User: How does a minibinder grip a surface where glycine- and proline-rich loops offer few large side chains, and hydrophobic residues lie among acidic ones? The target is a GntR family regulatory protein from Streptosporangiales.

Target sequence: MGARTRTSSVRDVQLNPRGPRPLYDQLADALRKRIDDGELGPGALVPSESELMAQYGVARITARRAIKELREAGLIYTVRGEGSFVGPQNAPREARAGWQFQSIADDLAAKVRAGRFSEETPLPSETQLSQEYGVAKGTVRRALGLLREQDVVYTVPGRGTYPKPPNASQ

Starting binder: SNKAFLELMNREFRKYQIKFGPKSLYKTEEFKKSPPTLGWKAYKKTLKKTGSYKKAMKAYKKAFLKVYKKLNQ

Here is the predicted structure of the unmutated complex.
């Protein structure tokens, strides 16, 4: 006579490996519920196969099959090298690190070249730039670092970031 | 055009992502009432009702823009 014991500490859903429904179907339903209740909101990274294995105590093929079901249902999409995300194909998703700071660096460089800043009017602070571009301060910091490498700006500790004086060019 | 809408979608999502961070974003009432979230809700509802990705995407765009315009009057 076996004891009925919960097999894992998965929050609101207990999978039943002995029931008539396949585990992949149960897992897909559990994930669908998390999507529907907003725990996994639009643009969220879906747990990896390995994370699902750990969270729900299932084999990799079970996790893979559940993901496939959600993708075929139009609830998630997969981006090669980045993972699977909640939403229709090409909807907004959590950004990959890197592309944002390059776009910001290019925009700031254009503004520097246009004369928008001077030694009397330095570039906005990291906080201000973070708000203006809608990105984390770390991303802004990386963008400013790139501009320094390109000799577009220079930073004076405790003072701010300034446009690099134009080179005399002949 | 379709490219302009994609750029707006990304900008709006990024705004909320930065404001609230990844751990808190989906718990906030502000994001739950945002253009990305309400577009997504319309998408899911229409997809369930019709089975059509095309109709669901139209519903997404319509709901997104309605909320966006209301918030930016």
């Amino acid at each position: 006579m076996g004891a009925r014991t919960r097999t894992s500490s998965v929050r609101d859903v207990q999978l039943n490996p002995r029931g008539p429904r396949p585990l992949y179907d149960q897992l897909a339903d559990a994930l669908r519920k998390r999507i529907d209740d907003g725990e996994l909101g639009p643009g969220a990274l879906v747990p990896s196969e390995s994370e699902l294995m750990a969270q729900y105590g299932v084999a990799r093929i079970t996790a893979r099959r559940a993901i496939k079901e959600l993708r075929e249902a139009g609830l998630i999409y997969t981006v090669r090298g980045e993972g699977s995300f909640v939403g229709p194909q090409n909807a907004p998703r959590e950004a990959r690190a890197g592309w944002q700071f390059q776009s910001i660096a290019d925009d700031l460089a254009a503004k520097v070249r246009a004369g928008r800043f001077s030694e009397e009017t330095p570039l906005p602070s990291e906080t201000q730039l973070s708000q203006e571009y809608g990105v984390a301060k770390g991303t802004v910091r990386r963008a400013l670092g790139l501009l320094r490498e390109q000799d577009v700006v220079y930073t004076v500790p405790g003072r701010g970031t300034y446009p690099k004086p134009p080179n005399a060019s002949q | 055009s379709n490219k302009a809408f994609l750029e707006l979608m990304n900008r709006e999502f990024r705004k909320y992502q930065i404001k609230f961070g990844p751990k808190s974003l989906y718990k906030t009432e502000e994001f739950k009432k945002s253009p990305p979230t309400l577009g997504w809700k319309a998408y899911k509802k229409t997809l369930k009702k019709t089975g059509s990705y095309k109709k669901a995407m139209k519903a997404y765009k319509k709901a997104f823009l309605k909320v966006y315009k209301k918030l930016n009057q």

Expert: In general, such a surface calls for close packing and hydrogen bonds to exposed backbone, without burying unpaired charges. All structures and outcomes here come from computation, not from experiment. Each candidate is compared with the template, the best design so far, from which it is made.

User: Where does P36->F in the binder fall: stronger binding, weaker binding or no change?

Expert: Stronger, by prediction. In helix 3, P36 only grazes target P42, while phenylalanine rests against target P92. The larger ring plausibly covers nonpolar surface that proline cannot reach, outweighing the loss of binder F13's contact with target G43 and binder Y26's hydrogen bond to the target P42 backbone. This candidate becomes the template.

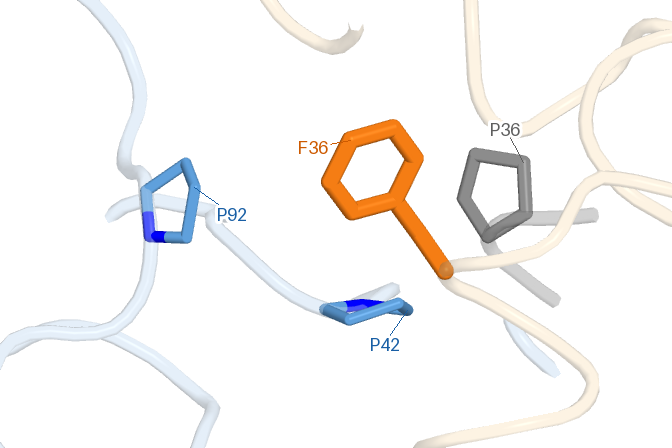
P36->F is shown with the old side chain gray, the new one orange, and target P42 and P92 blue. In every panel, a dashed line is a polar contact in that particular model; some don't hold up in repeat predictions, and the text doesn't count them.

User: Would L6->Q make the binder hold the target any differently?

Expert: Yes, it is predicted to bind more strongly. L6, in helix 1, hardly reaches target N90, whereas glutamine hydrogen-bonds to that residue's backbone. An amide seems to suit this exposed loop better than a hydrocarbon does. Q6 is carried forward.

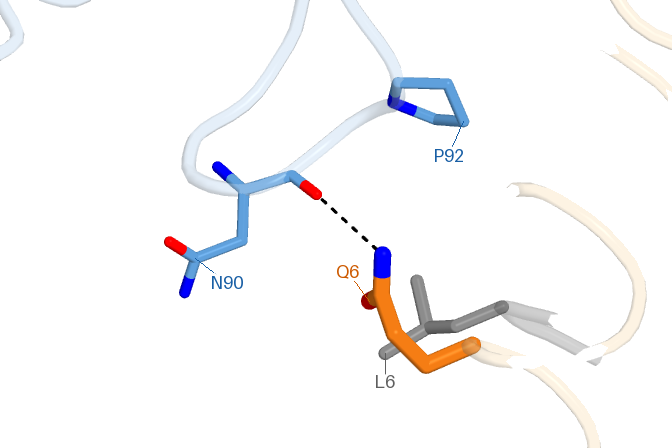
L6->Q is shown beside target N90 and P92.

User: Is the Y43->L candidate worse at binding than the template?

Expert: Yes, far worse in the prediction. Y43, in helix 3, lies against target P88 and hydrogen-bonds to the backbone of target G74. Leucine keeps the packing but has no hydroxyl for the bond, and binder Y53 also loses its bond to the target E72 backbone. These polar anchors probably help seat the binder, and Y43 stays.

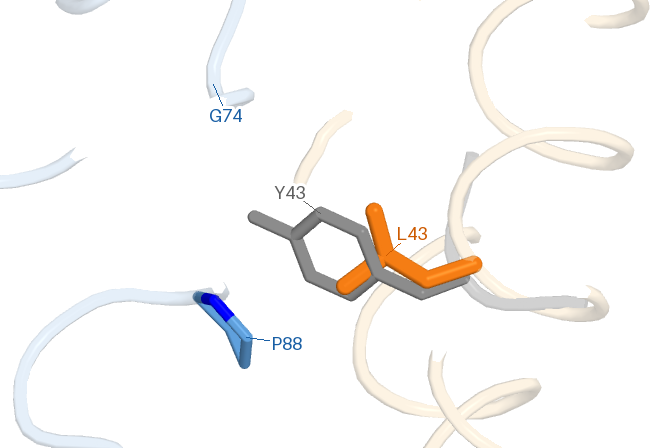
Y43->L is shown with target G74 and P88.

User: Is M9->Q likely to reinforce the interaction?

Expert: No, it is expected to undermine it. Both side chains meet target P92 from helix 1, but an amide is presumably a poorer partner for that nonpolar ring. Elsewhere, binder Q17 and P22 lose contact with target W99, and binder Y53 moves its backbone hydrogen bond from target E72 to Q89. The template keeps M9.

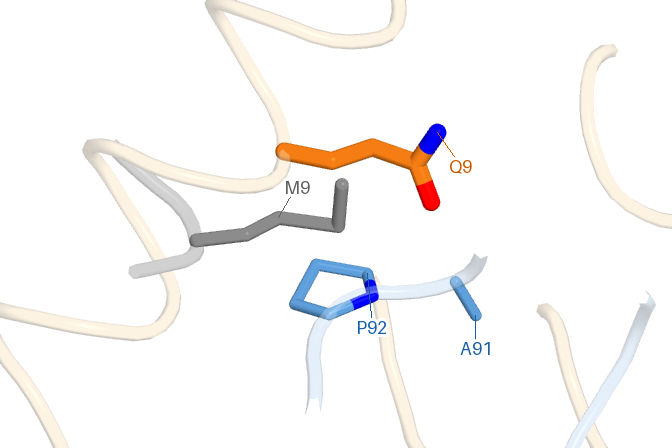
M9->Q is shown next to target A91 and P92.

User: How would you sort I18->K: stronger, weaker or unchanged?

Expert: Weaker, as modelled. I18, in helix 1, sits against target S103, D107 and Y133, while lysine finds no lasting contact. One might expect it to pair with the aspartate, but no salt bridge appears, so the substitution apparently gives up packing for nothing. I18 remains.

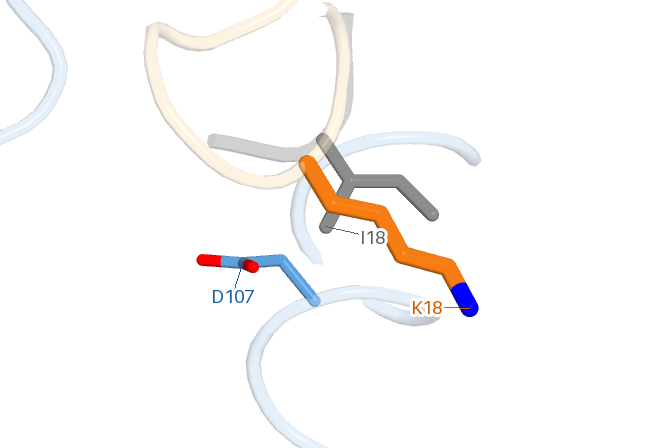
I18->K is shown near target D107, with the old binder laid onto the new pose.

User: Would binding be any different with P22->G?

Expert: No, predicted binding is essentially the same. P22, in a binder loop, touches target E94 and W99, and glycine retains only a glancing contact with the glutamate. That suggests the proline's contacts contribute little. The template is unchanged.

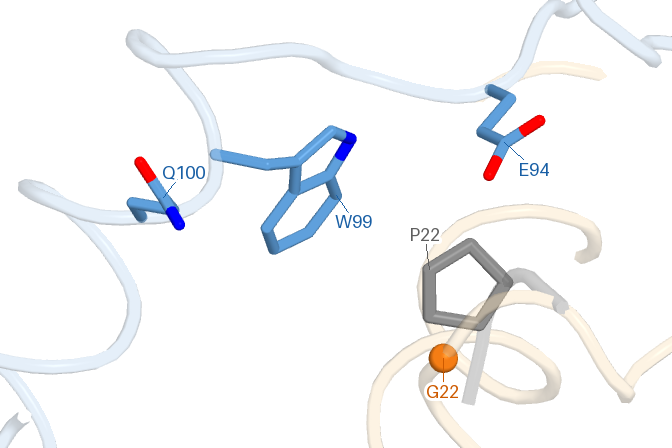
P22->G is shown with target E94, W99 and Q100.

User: Does a candidate combining N10->E, K27->Q and W40->F bind worse than the template?

Expert: No, it is computed to bind better. In helix 1, E10 settles against target P92, which asparagine only brushes. In a binder loop, Q27 just reaches target E39, where lysine has no stable partner. In helix 3, F40 covers the same target residues as tryptophan: I35, P42, L75, V86, G87 and P88. Binder P22 loses contact with target W99. This comparison cannot credit any single substitution, and all three enter the template.

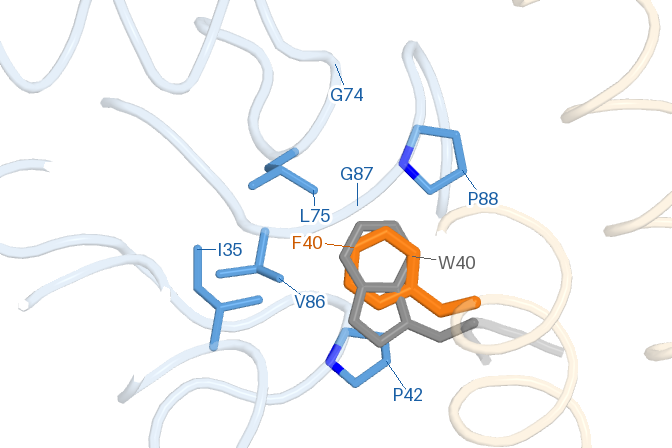
W40->F is shown among target I35, P42, L75, V86, G87 and P88.

User: Should L47->E strengthen the interaction?

Expert: No, it is predicted to weaken it severely. L47, in helix 3, lies over target G74, and with glutamate the binder has no reliable placement. Glycine lets a nonpolar group approach the backbone closely, whereas a carboxylate there would probably shed water without gaining a partner. L47 is retained.

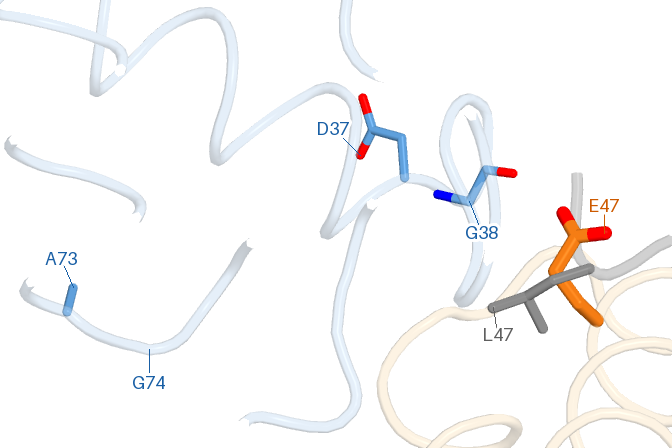
L47->E is shown with target D37, G38, A73 and G74.

User: Does K44->M count as a stronger binder, a weaker one or no change?

Expert: No appreciable change is predicted. K44, in helix 3, forms a salt bridge with target D36 and leans on target L75. Methionine loses the bridge but keeps the packing, so the charge pair looks dispensable when a nonpolar chain takes its place. The template keeps K44.

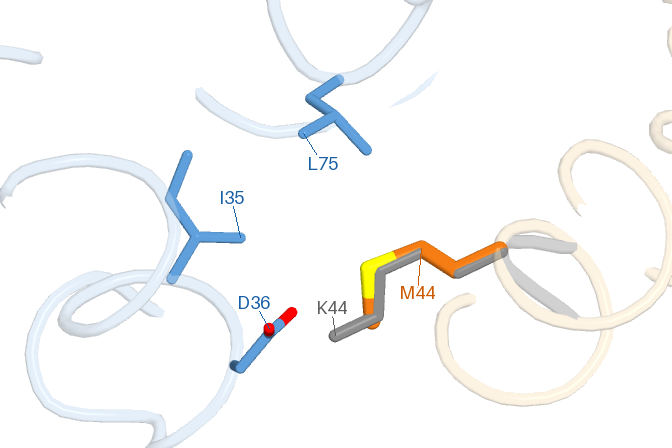
K44->M is shown with target I35, D36 and L75, the old binder overlaid on the new pose.

User: Would E10->H alter how well the binder holds on?

Expert: No, hardly at all in the model. Histidine meets target P92 as glutamate does, although binder Q6 loses its hydrogen bond to the target N90 backbone. A negative charge therefore seems unnecessary at this helix 1 position. E10 stays.

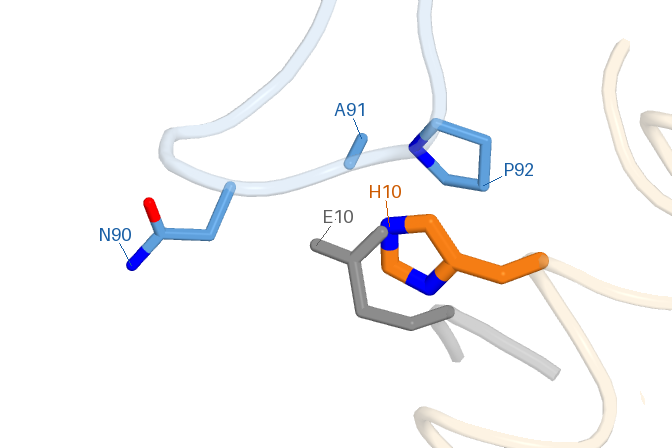
E10->H is shown alongside target N90, A91 and P92.

User: Is the Q17->Y candidate a poorer binder than the template?

Expert: Yes, much poorer by prediction. Q17, in helix 1, skims target R93, E94 and A95. Tyrosine presses against target E94, but the binder shifts and its F13 loses contact with target G43. The rigid ring may fit only by displacing the rest of the interface. Q17 is kept.

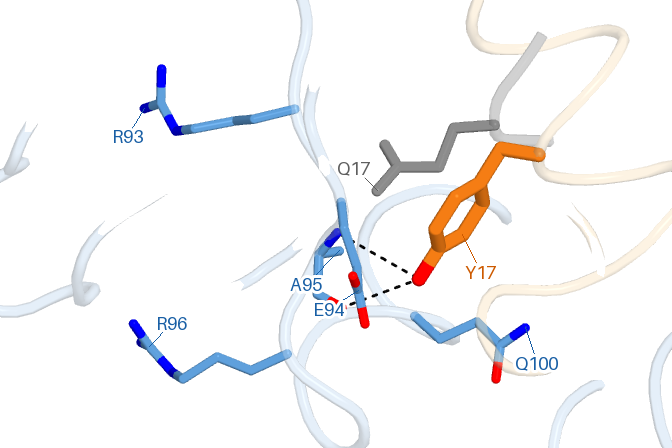
Q17->Y is shown with target R93, E94, A95, R96 and Q100.

User: Is the interaction likely to be reinforced by E10->N?

Expert: No, it is expected to be greatly undermined. E10 rests on target P92, while restoring the original asparagine leaves no dependable bound arrangement. Since histidine is tolerated, reaching that proline may matter more than charge. This isolates E10 as valuable in the present template, although the contacts do not explain why earlier designs manage with N10. The template keeps glutamate.

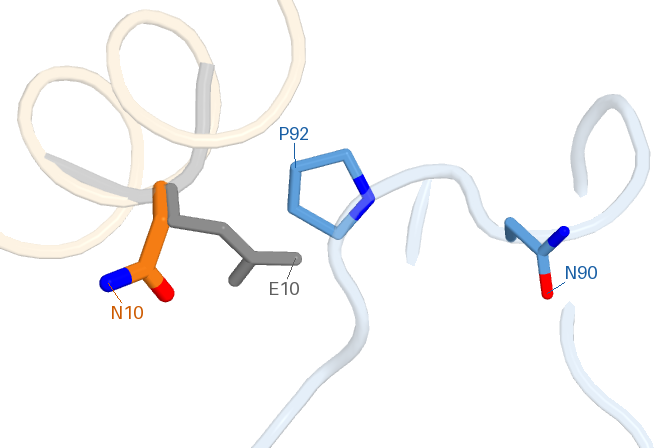
E10->N is shown near target N90 and P92, with the candidate laid onto the earlier design's pose.

User: Which bin does K44->E belong in: stronger, weaker or no change?

Expert: Far weaker, as computed. Lysine's contacts with target D36 and L75 give way to a complex that cannot be modelled with confidence. Losing the salt bridge is an unlikely explanation by itself, because methionine loses it harmlessly. Repulsion between glutamate and target D36 fits both results. K44 remains.

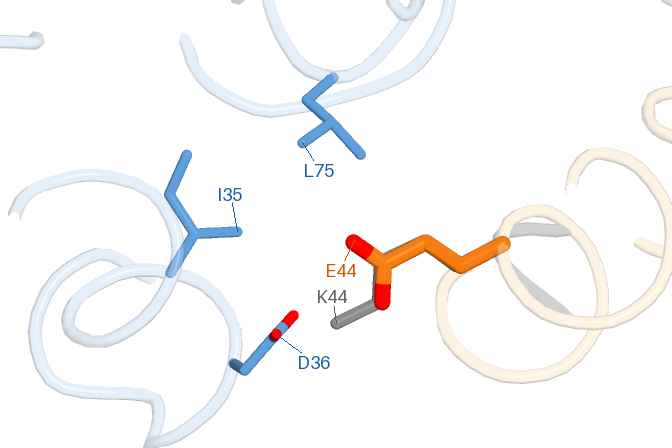
K44->E is shown with target I35, D36 and L75, the candidate overlaid on the earlier design's pose.

User: Would Q17->M leave binding any different from the template's?

Expert: No, it is predicted to be about the same. Methionine turns glutamine's light contacts into packing against target E94. Tyrosine makes that contact too, so the contact itself seems to earn little, and a flexible chain probably fits where a bulky ring does not. Q17 stays.

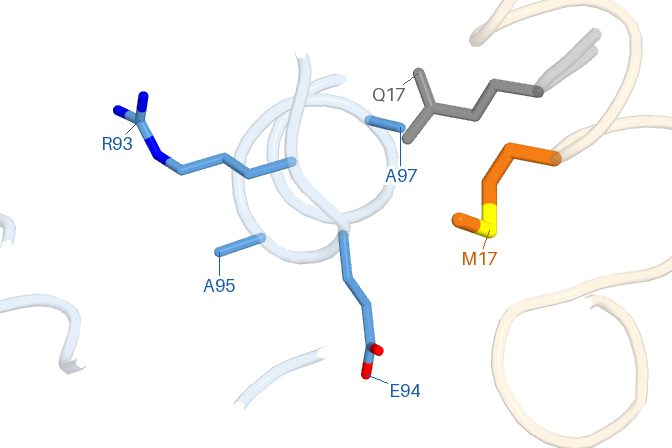
Q17->M is shown beside target R93, E94, A95 and A97.

User: Is binding worse with M9->Y?

Expert: Yes, the prediction is far worse. Methionine touches target P92, and tyrosine touches both that residue and target A91, but binder E10 and F36 lose their hold on the proline. The ring may crowd out its neighbors. Together with the glutamine result, this suggests a preference for a slim, nonpolar side chain. M9 is retained.

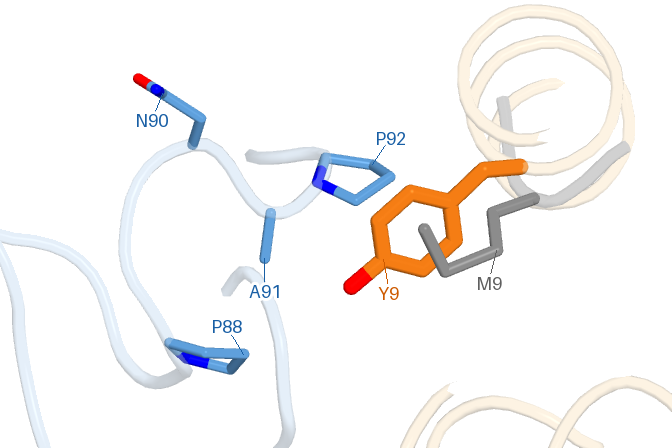
M9->Y is shown with target P88, N90, A91 and P92.

User: Are F13->D, F36->Q and F40->D together likely to reinforce the interaction?

Expert: No, they are predicted to undermine it badly. In the template, F13 in helix 1 contacts target G43, P92 and R93. In helix 3, F36 meets target P92, and F40 covers the patch around target I35, L75 and V86. With all three replaced, no trustworthy placement emerges. Exchanging aromatic rings for polar and charged groups probably removes much of the hydrophobic contact, though the blame cannot be divided among them. The template stands.

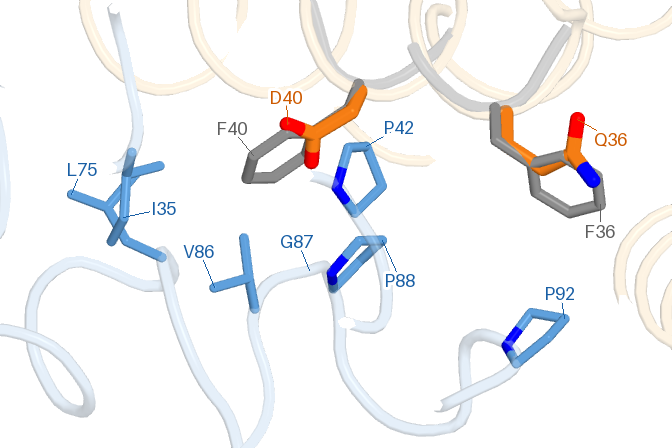
F40->D and F36->Q are shown with target I35, P42, L75, V86, P88 and P92, the candidate laid onto the earlier design's pose.

User: Which design is best overall?

Expert: The one carrying L6->Q, N10->E, K27->Q, P36->F and W40->F. It is predicted to bind far better than the starting binder, and its interface is modelled with confidence.

Final binder: SNKAFQELMEREFRKYQIKFGPKSLYQTEEFKKSPFTLGFKAYKKTLKKTGSYKKAMKAYKKAFLKVYKKLNQ

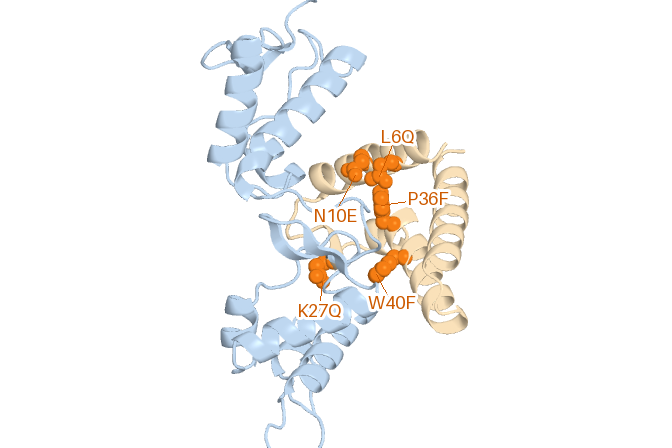
The whole final complex is shown with the target pale blue, the binder pale orange, and side chains that differ from the start as orange spheres.

User: What does this target want from a binder?

Expert: The predictions favor nonpolar packing around its prolines and glycines. Binder M9, F13 and F36 gather on target P92, joined by glutamate or histidine at position 10. Binder F40 covers the hydrophobic patch around target L75, while binder L47 lies over target G74 and binder I18 meets target S103 and Y133.

They also favor side chains that hydrogen-bond to the target's backbone, notably binder Q6 to target N90 and binder Y43 to target G74. Binder Y26 and Y53 make similar bonds, although no candidate tests them. The binder has some freedom too: position 17 accepts glutamine or methionine, 22 proline or glycine, and 44 lysine or methionine.

The predictions disfavor glutamate at binder positions 44 and 47, lysine at 18, leucine at 43, glutamine at 9, asparagine at 10 in the final design, and polar replacement of F13, F36 and F40 together. They also argue against tyrosine at 9 or 17, where added local packing comes with lost contacts elsewhere.